User: My target is a bacterial KTSC domain-containing protein: MRFEDVYFSKEDRYSIGLETDSGRYYISIPVSNGLVDYEEYYAIDTEQYKLFLGNKSAAIPFVEACRRHEHDDLLIQKPGTNRGTPV

My starting nanobody is: EVQLVESGGGVVQPGGSLRLSCAASGFTISKSVMYWYRQAAGIERELIASIFWDGSTFYVKSVKGRFTISRDNSENTMYLQMNSLRAEDTGLYYCAKDYWDIDDDVPPDAPAELYWGQGTLVTVSS

Computed backbone of the complex, before any changes:
């Protein structure tokens, strides 16, 4: 797995990028379990990637749904037993 | 056909400056997200800078404040101004673009791919 951000939103705390080994686009969000901070990566399709790069505000509903665990089926890396919460 | 041709690489001393060019053909540069990547010997290519359709930019931490990405839409050319160069900036520099442009009708299952140039070598040595 090789994640490469092409955009980062400091204010809304998400990144958009490419997973270069499998050729998938993603949105990632920072999470923390109190011991470590890490990123959760959610697969997005090419239409979503194009939309979000062209209109950054269009990504916000998707990002918020990720924070609510409503897109766990899109997680590129399965969460472990000590899953963090969005920061 | 999409072509990206980098130029402007060379040998410079630490603290020096270089300006790279990426001449684009086969597409309109202002309708694409464009990137600069670099590759040090024995390491995978890394993104260093992006320029979006609206001209906004993104830089990774290691180059922010020292490098400036820009474009000239009338010449269909992207640039990378590199200042305060360091030994760790040595590498092969590539321009790249997303497979699609803002006006393209892209199916959801299109692969996540980039078009790449052939690269231009930058060497920072005393």
């Amino acid at each position: 797995m090789r994640f490469e951000d092409v955009y980062f939103s400091k204010e809304d705390r998400y990144s958009i990028g490419l997973e270069t080994d499998s050729g998938r686009y993603y949105i990632s969000i920072p999470v923390s379990n109190g011991l470590v901070d890490y990123e959760e990566y959610y697969a997005i399709d090419t239409e979503q990637y194009k939309l979000f790069l062209g209109n950054k505000s269009a990504a916000i509903p998707f990002v918020e749904a990720c924070r609510r665990h409503e897109h766990d089926d899109l997680l590129i890396q399965k969460p472990g037993t000590n899953r963090g919460t969005p920061v | 056909e999409v072509q990206l041709v980098e130029s402007g690489g060379g040998v410079v001393q630490p603290g020096g400056s270089l300006r790279l060019s990426c001449a684009a053909s086969g597409f309109t540069i202002s309708k694409s997200v464009m990137y600069w990547y670099r590759q040090a010997a024995g390491i995978e290519r890394e993104l260093i800078a992006s320029i979006f359709w609206d001209g906004s930019t993104f830089y990774v931490k290691s180059v922010k404040g020292r490098f400036t990405i820009s474009r000239d839409n009338s010449e269909n050319t992207m640039y990378l101004q590199m200042n305060s160069l360091r030994a760790e900036d040595t590498g092969l520099y590539y321009c790249a673009k997303d497979y699609w442009d803002i006006d393209d009708d892209v199916p959801p299952d299109a692969p996540a791919e980039l078009y790449w140039g052939q690269g231009t070598l930058v060497t920072v040595s005393s």

Where do they meet?

Expert: With each chain numbered sequentially, the nanobody covers target strand residues including Val6, Tyr7 and Tyr25, and a helical face including Thr46, Tyr49, Lys50 and Leu53. Every structure and binding outcome here is a computational prediction, not a measurement.

User: Binder Val33, in CDR1, grazes target Leu53. Predict the effect of V33K on complex formation.

Expert: It is predicted to be disfavoured. No reliable pose emerges, but a long, charged side chain may suit this hydrophobic spot poorly.

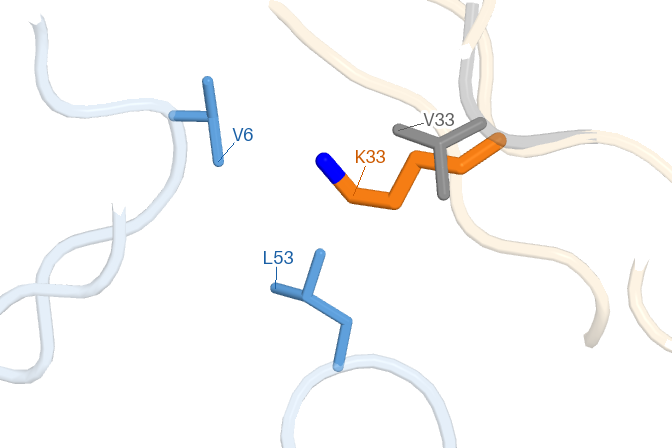
V33K beside target Val6 and Leu53, with the old side chain gray, the new one orange and target residues blue. Throughout, dashed lines are the polar contacts of just the one model drawn; only those that persist from model to model count as bonds in the text.

User: CDR3's Trp100 lies against target Thr46, Tyr49 and Lys50. Does W100E enhance affinity?

Expert: No, predicted affinity is diminished. The pose is uncertain, though glutamate presumably cannot replace the broad aromatic surface.

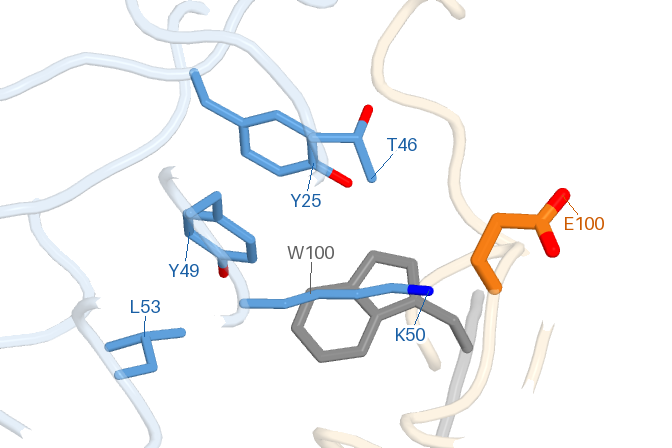
W100E with target Thr46, Tyr49 and Lys50.

User: CDR2's Phe58 contacts target Val6, Tyr7 and Phe8, while CDR3's Asp98 brushes target Tyr49 and Leu53. Would dropping F58N plus D98E mean missing a better binder?

Expert: Yes, this candidate is predicted to bind better and becomes the parent for subsequent replacements. Asn58 hydrogen-bonds to the target backbone at Val6 and Phe8, and the longer Glu98 hydrogen-bonds to target Tyr49. Either replacement could be responsible.

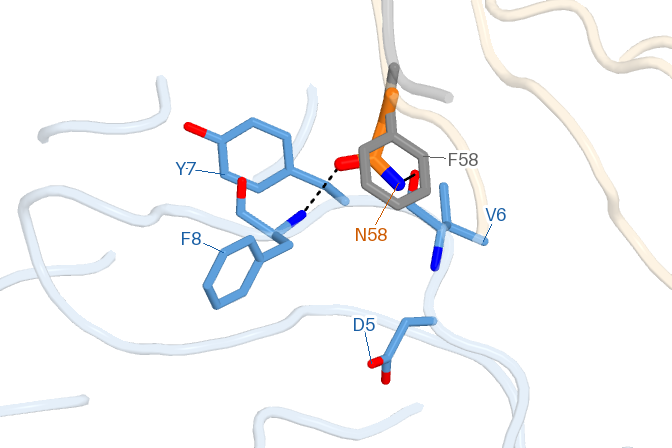
F58N with target Val6, Tyr7 and Phe8.

User: CDR3's Asp105 only just reaches target Lys50. Would D105G be preferred over the parent?

Expert: No, the parent is expected to bind better. The candidate cannot be placed confidently; glycine may make the loop too flexible.

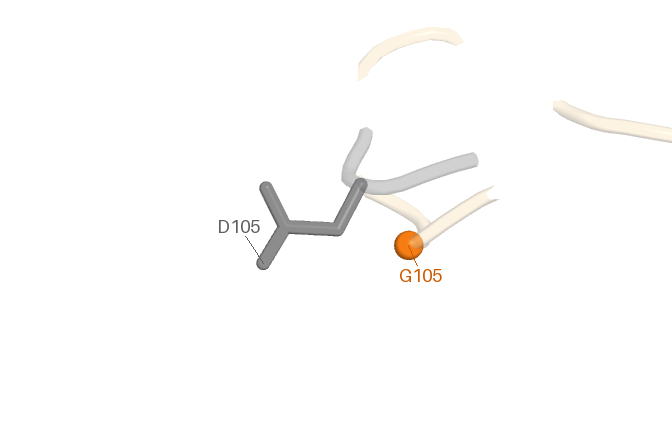
D105G, with no target residue close enough to draw.

User: CDR2's Ser50 hydrogen-bonds to the backbone of target Val6. If the parent acquires S50G, which way does binding move?

Expert: Downward, by prediction. Gly50 holds no steady contact, and binder Asn58 loses its bond to target Phe8. The hydroxyl probably helps align CDR2 with the strand.

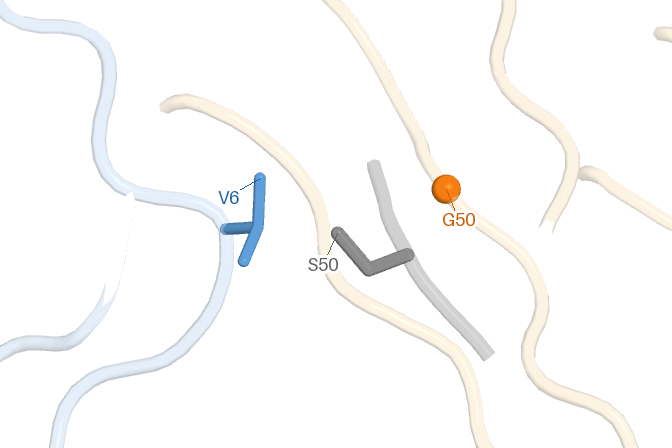
S50G with target Val6.

User: CDR2's Phe52 touches target Val6, Tyr7 and Leu53. What does F52V do to complex formation?

Expert: It is predicted to be strongly favoured, making this the parent. Val52 retains only the Leu53 contact, but binder Asp54 gains a salt bridge to target Lys56, and binder Tyr35 and Glu98 reach target Leu18 and Tyr25, respectively. Removing the ring may let the surrounding surfaces fit better.

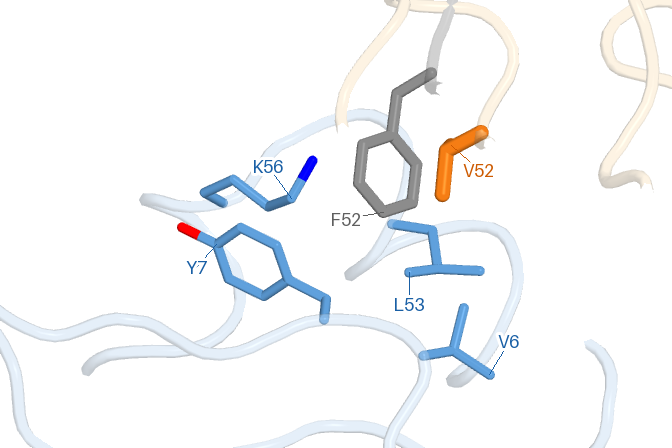
F52V with target Val6, Tyr7, Leu53 and Lys56.

User: Does W100Y enhance affinity, keeping a ring where binder Trp100 meets target Thr46, Tyr49 and Lys50?

Expert: No, computed affinity falls. Tyr100 keeps only the Thr46 contact, suggesting that its smaller ring cannot span this helical patch.

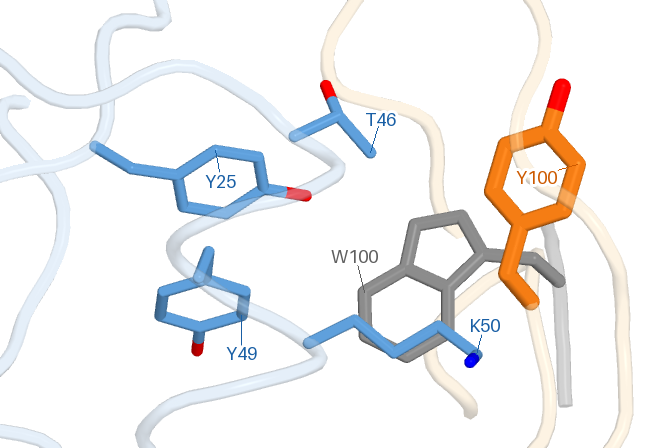
W100Y with target Thr46, Tyr49 and Lys50.

User: Binder Asn58 now rests against target Asp5 and Val6, and CDR3's Asp101 skims target Lys50. I'm tempted to drop N58S plus D101P. Would I miss anything?

Expert: No, drop it; predicted binding declines sharply. Without a dependable pose, the cause is unclear: serine might lose strand contacts, or proline might distort CDR3.

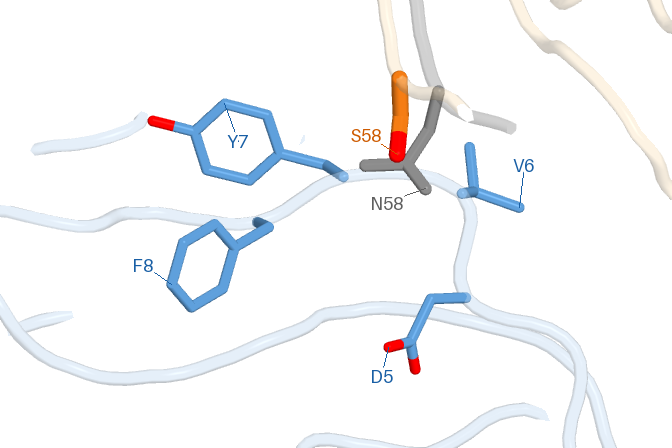
N58S with target Asp5 and Val6.

User: CDR2's Trp53 covers target Lys50, Leu53 and Gly54. Would W53F be preferred?

Expert: Yes, it is modelled to bind better and becomes the parent. Phe53 stays against target Leu53 and Gly54, while binder Ser56 gains contact with target Tyr7. The smaller ring may seat the loop more comfortably.

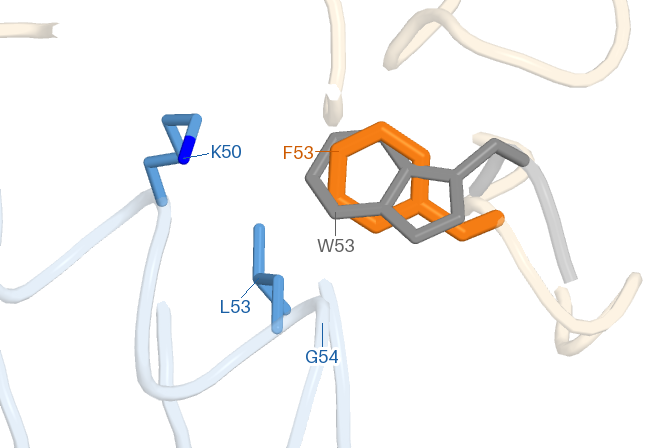
W53F with target Lys50, Leu53 and Gly54.

User: Binder Glu98 now leans on target Tyr25 and hydrogen-bonds to it. Where would E98T move binding?

Expert: Probably nowhere; the prediction is flat, so the parent stays. Thr98 merely grazes target Tyr49, while the framework gains hydrogen bonds to target Arg2 and Glu4. The Tyr25 bond appears dispensable.

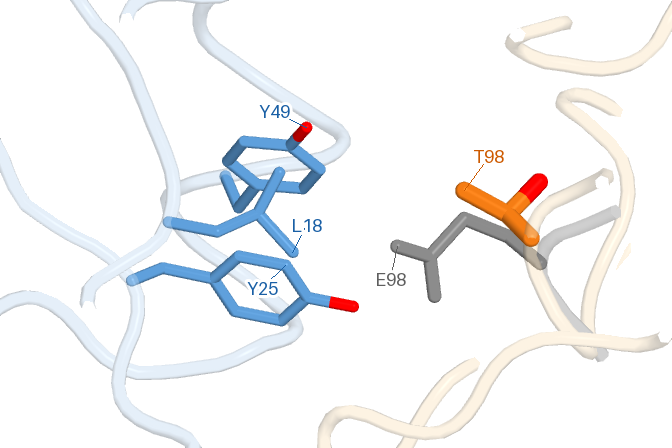
E98T with target Leu18, Tyr25 and Tyr49.

User: Binder Phe53 contacts target Leu53 and Gly54, and binder Asn58 contacts target Asp5 and Val6. Predict the outcome of F53Y plus N58F.

Expert: Complex formation is predicted to be strongly disfavoured. Tyr53 keeps the same partners and Phe58 adds target Tyr7 and Phe8, but binder Val52 loses target Leu53 and binder Tyr35 loses target Leu18. Added bulk may shift the interface, though neither replacement can be singled out.

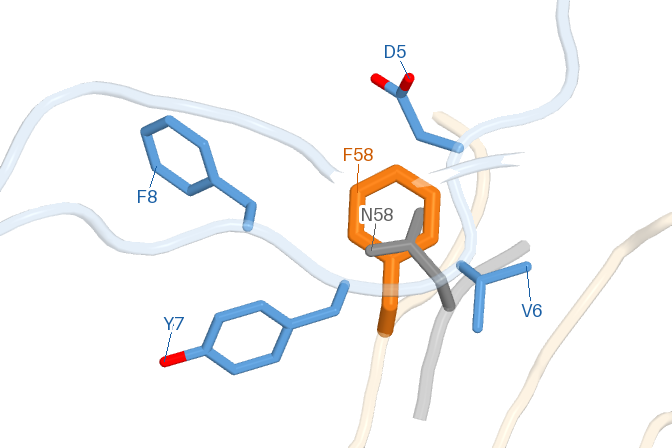
N58F with target Asp5, Val6, Tyr7 and Phe8.

User: CDR3's Glu98 and Ala112 both touch target Tyr25. Does E98L plus A112P enhance affinity?

Expert: No, it is expected to diminish. Both still touch Tyr25, with Leu98 adding target Tyr49 and Pro112 adding target Leu18, Gly23 and Arg24. However, the hydrogen bonds from binder position 98 to target Tyr25 and from binder Tyr35 to target Tyr49 disappear. Together, the replacements may disturb the fit despite their extra contacts.

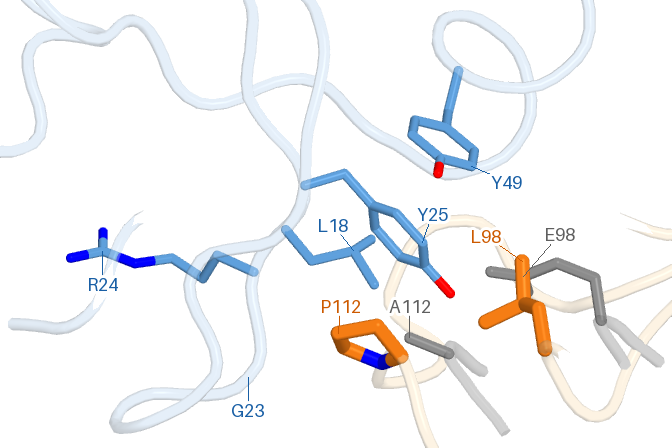
E98L and A112P with target Leu18, Gly23, Arg24, Tyr25 and Tyr49.

User: The backbone of CDR3's Ile102 hydrogen-bonds to target Lys50. Would skipping I102P cost me a better binder?

Expert: No, modelled binding declines. Pro102 keeps that bond, but binder Val106 and Pro108 lose target Lys50 and Glu47, respectively. Proline's restricted backbone may reshape the loop.

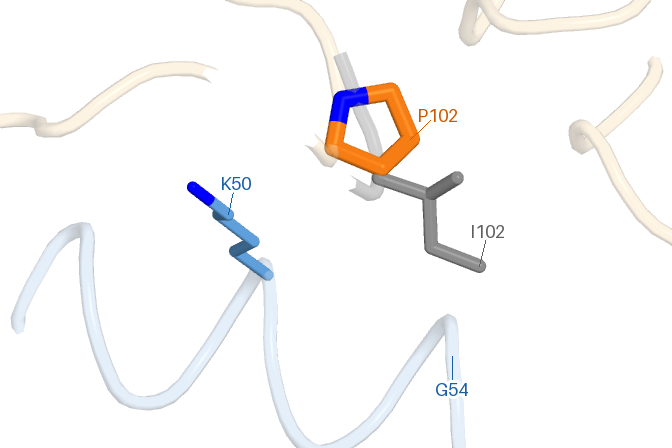
I102P with target Lys50 and Gly54.

User: Binder Val33 now lightly touches target Val6, Tyr49 and Leu53. Would V33F be preferred?

Expert: No, the parent is predicted to bind far better. Phe33 settles against target Leu53 while binder Phe53 loses that contact, so the new ring may crowd out its neighbour.

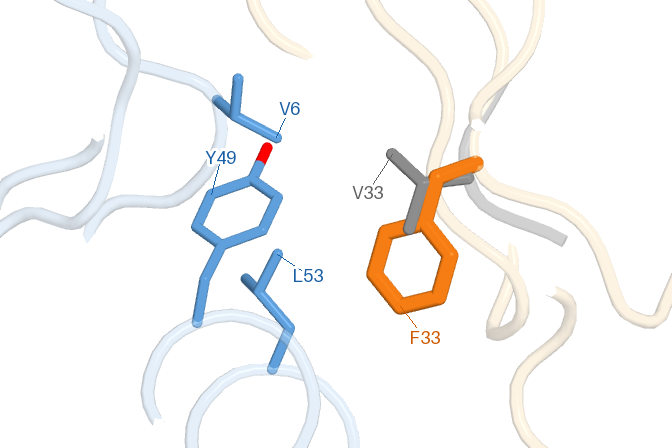
V33F with target Val6, Tyr49 and Leu53.

User: Binder Val33 grazes that same patch, and binder Val52 rests on target Leu53. If the parent acquires V33I plus V52F, where does binding go?

Expert: Steeply downward, as computed. Both new residues touch target Leu53, and Phe52 also reaches target Val6 and Tyr7, but binder Tyr35 loses target Leu18 and Tyr49. Crowding would fit the earlier advantage of Val52, although Ile33's share is unknown.

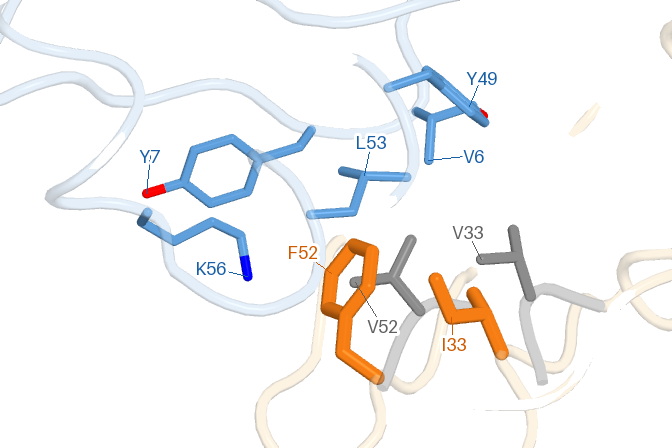
V33I and V52F with target Val6, Tyr7, Tyr49 and Leu53.

User: Predict the effect of E98H, replacing the binder glutamate bonded to target Tyr25.

Expert: Complex formation is predicted to be essentially unaffected, so the parent stays. His98 lies against target Tyr25 and Tyr49, perhaps trading the hydrogen bond for ring contacts.

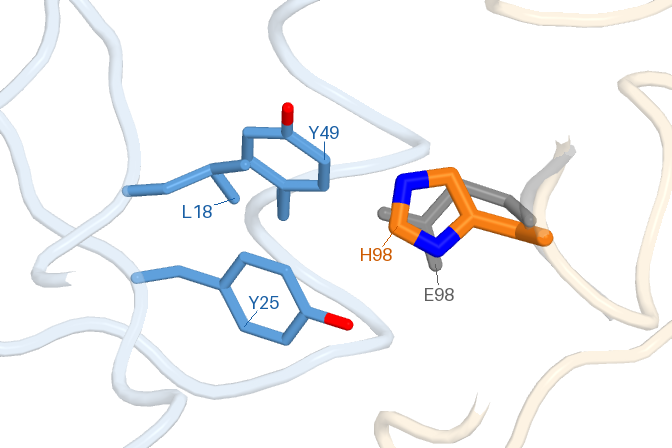
E98H with target Leu18, Tyr25 and Tyr49.

User: Does N58K enhance affinity, where binder Asn58 meets target Asp5 and Val6?

Expert: No, predicted affinity is comparable, and the parent is unchanged. Lys58 keeps both contacts and adds target Phe8, without a salt bridge to Asp5. Its flexible chain seems simply to be accommodated.

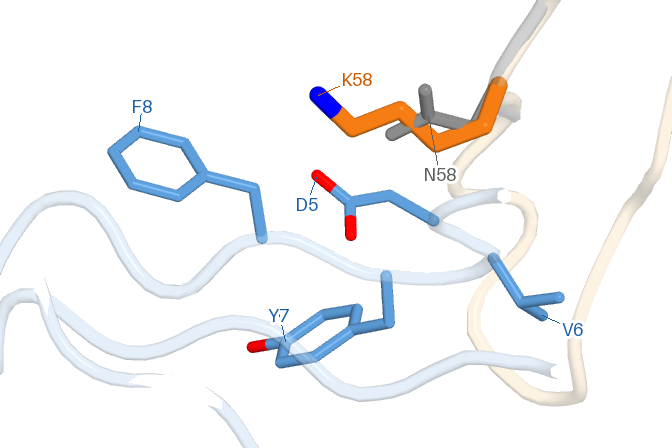
N58K with target Asp5, Val6 and Phe8.

User: Which candidate ranks best overall?

Expert: The one carrying F52V, W53F, F58N and D98E, which has a confidently modelled interface and is predicted to bind far better than the start: EVQLVESGGGVVQPGGSLRLSCAASGFTISKSVMYWYRQAAGIERELIASIVFDGSTNYVKSVKGRFTISRDNSENTMYLQMNSLRAEDTGLYYCAKEYWDIDDDVPPDAPAELYWGQGTLVTVSS

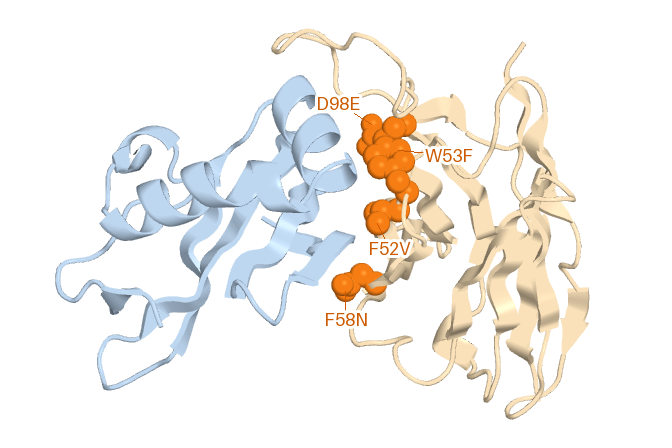
The whole complex, with the target pale blue, the binder pale orange and side chains that differ from the start as orange spheres.

User: What does this target want from a binder?

Expert: The predictions favour a broad aromatic side chain, binder Trp100, across target Thr46, Tyr49 and Lys50, alongside CDR3 backbone hydrogen bonds to that helix. Around target Leu53, they favour moderate hydrophobic bulk from binder Val33, Val52 and Phe53. That arrangement accompanies binder Asp54 pairing with target Lys56, and binder Tyr35 reaching target Leu18 and Tyr49.

Along the target strand, they favour binder Ser50 over glycine, with asparagine or lysine at binder position 58. Binder position 98 is tolerant, accepting glutamate, threonine or histidine.

In the binder, the predictions argue against lysine or phenylalanine at 33, phenylalanine at 52, smaller residues at 100, proline at 102 and glycine at 105. A larger side chain's extra contacts seem to offer little when they cost its neighbours theirs.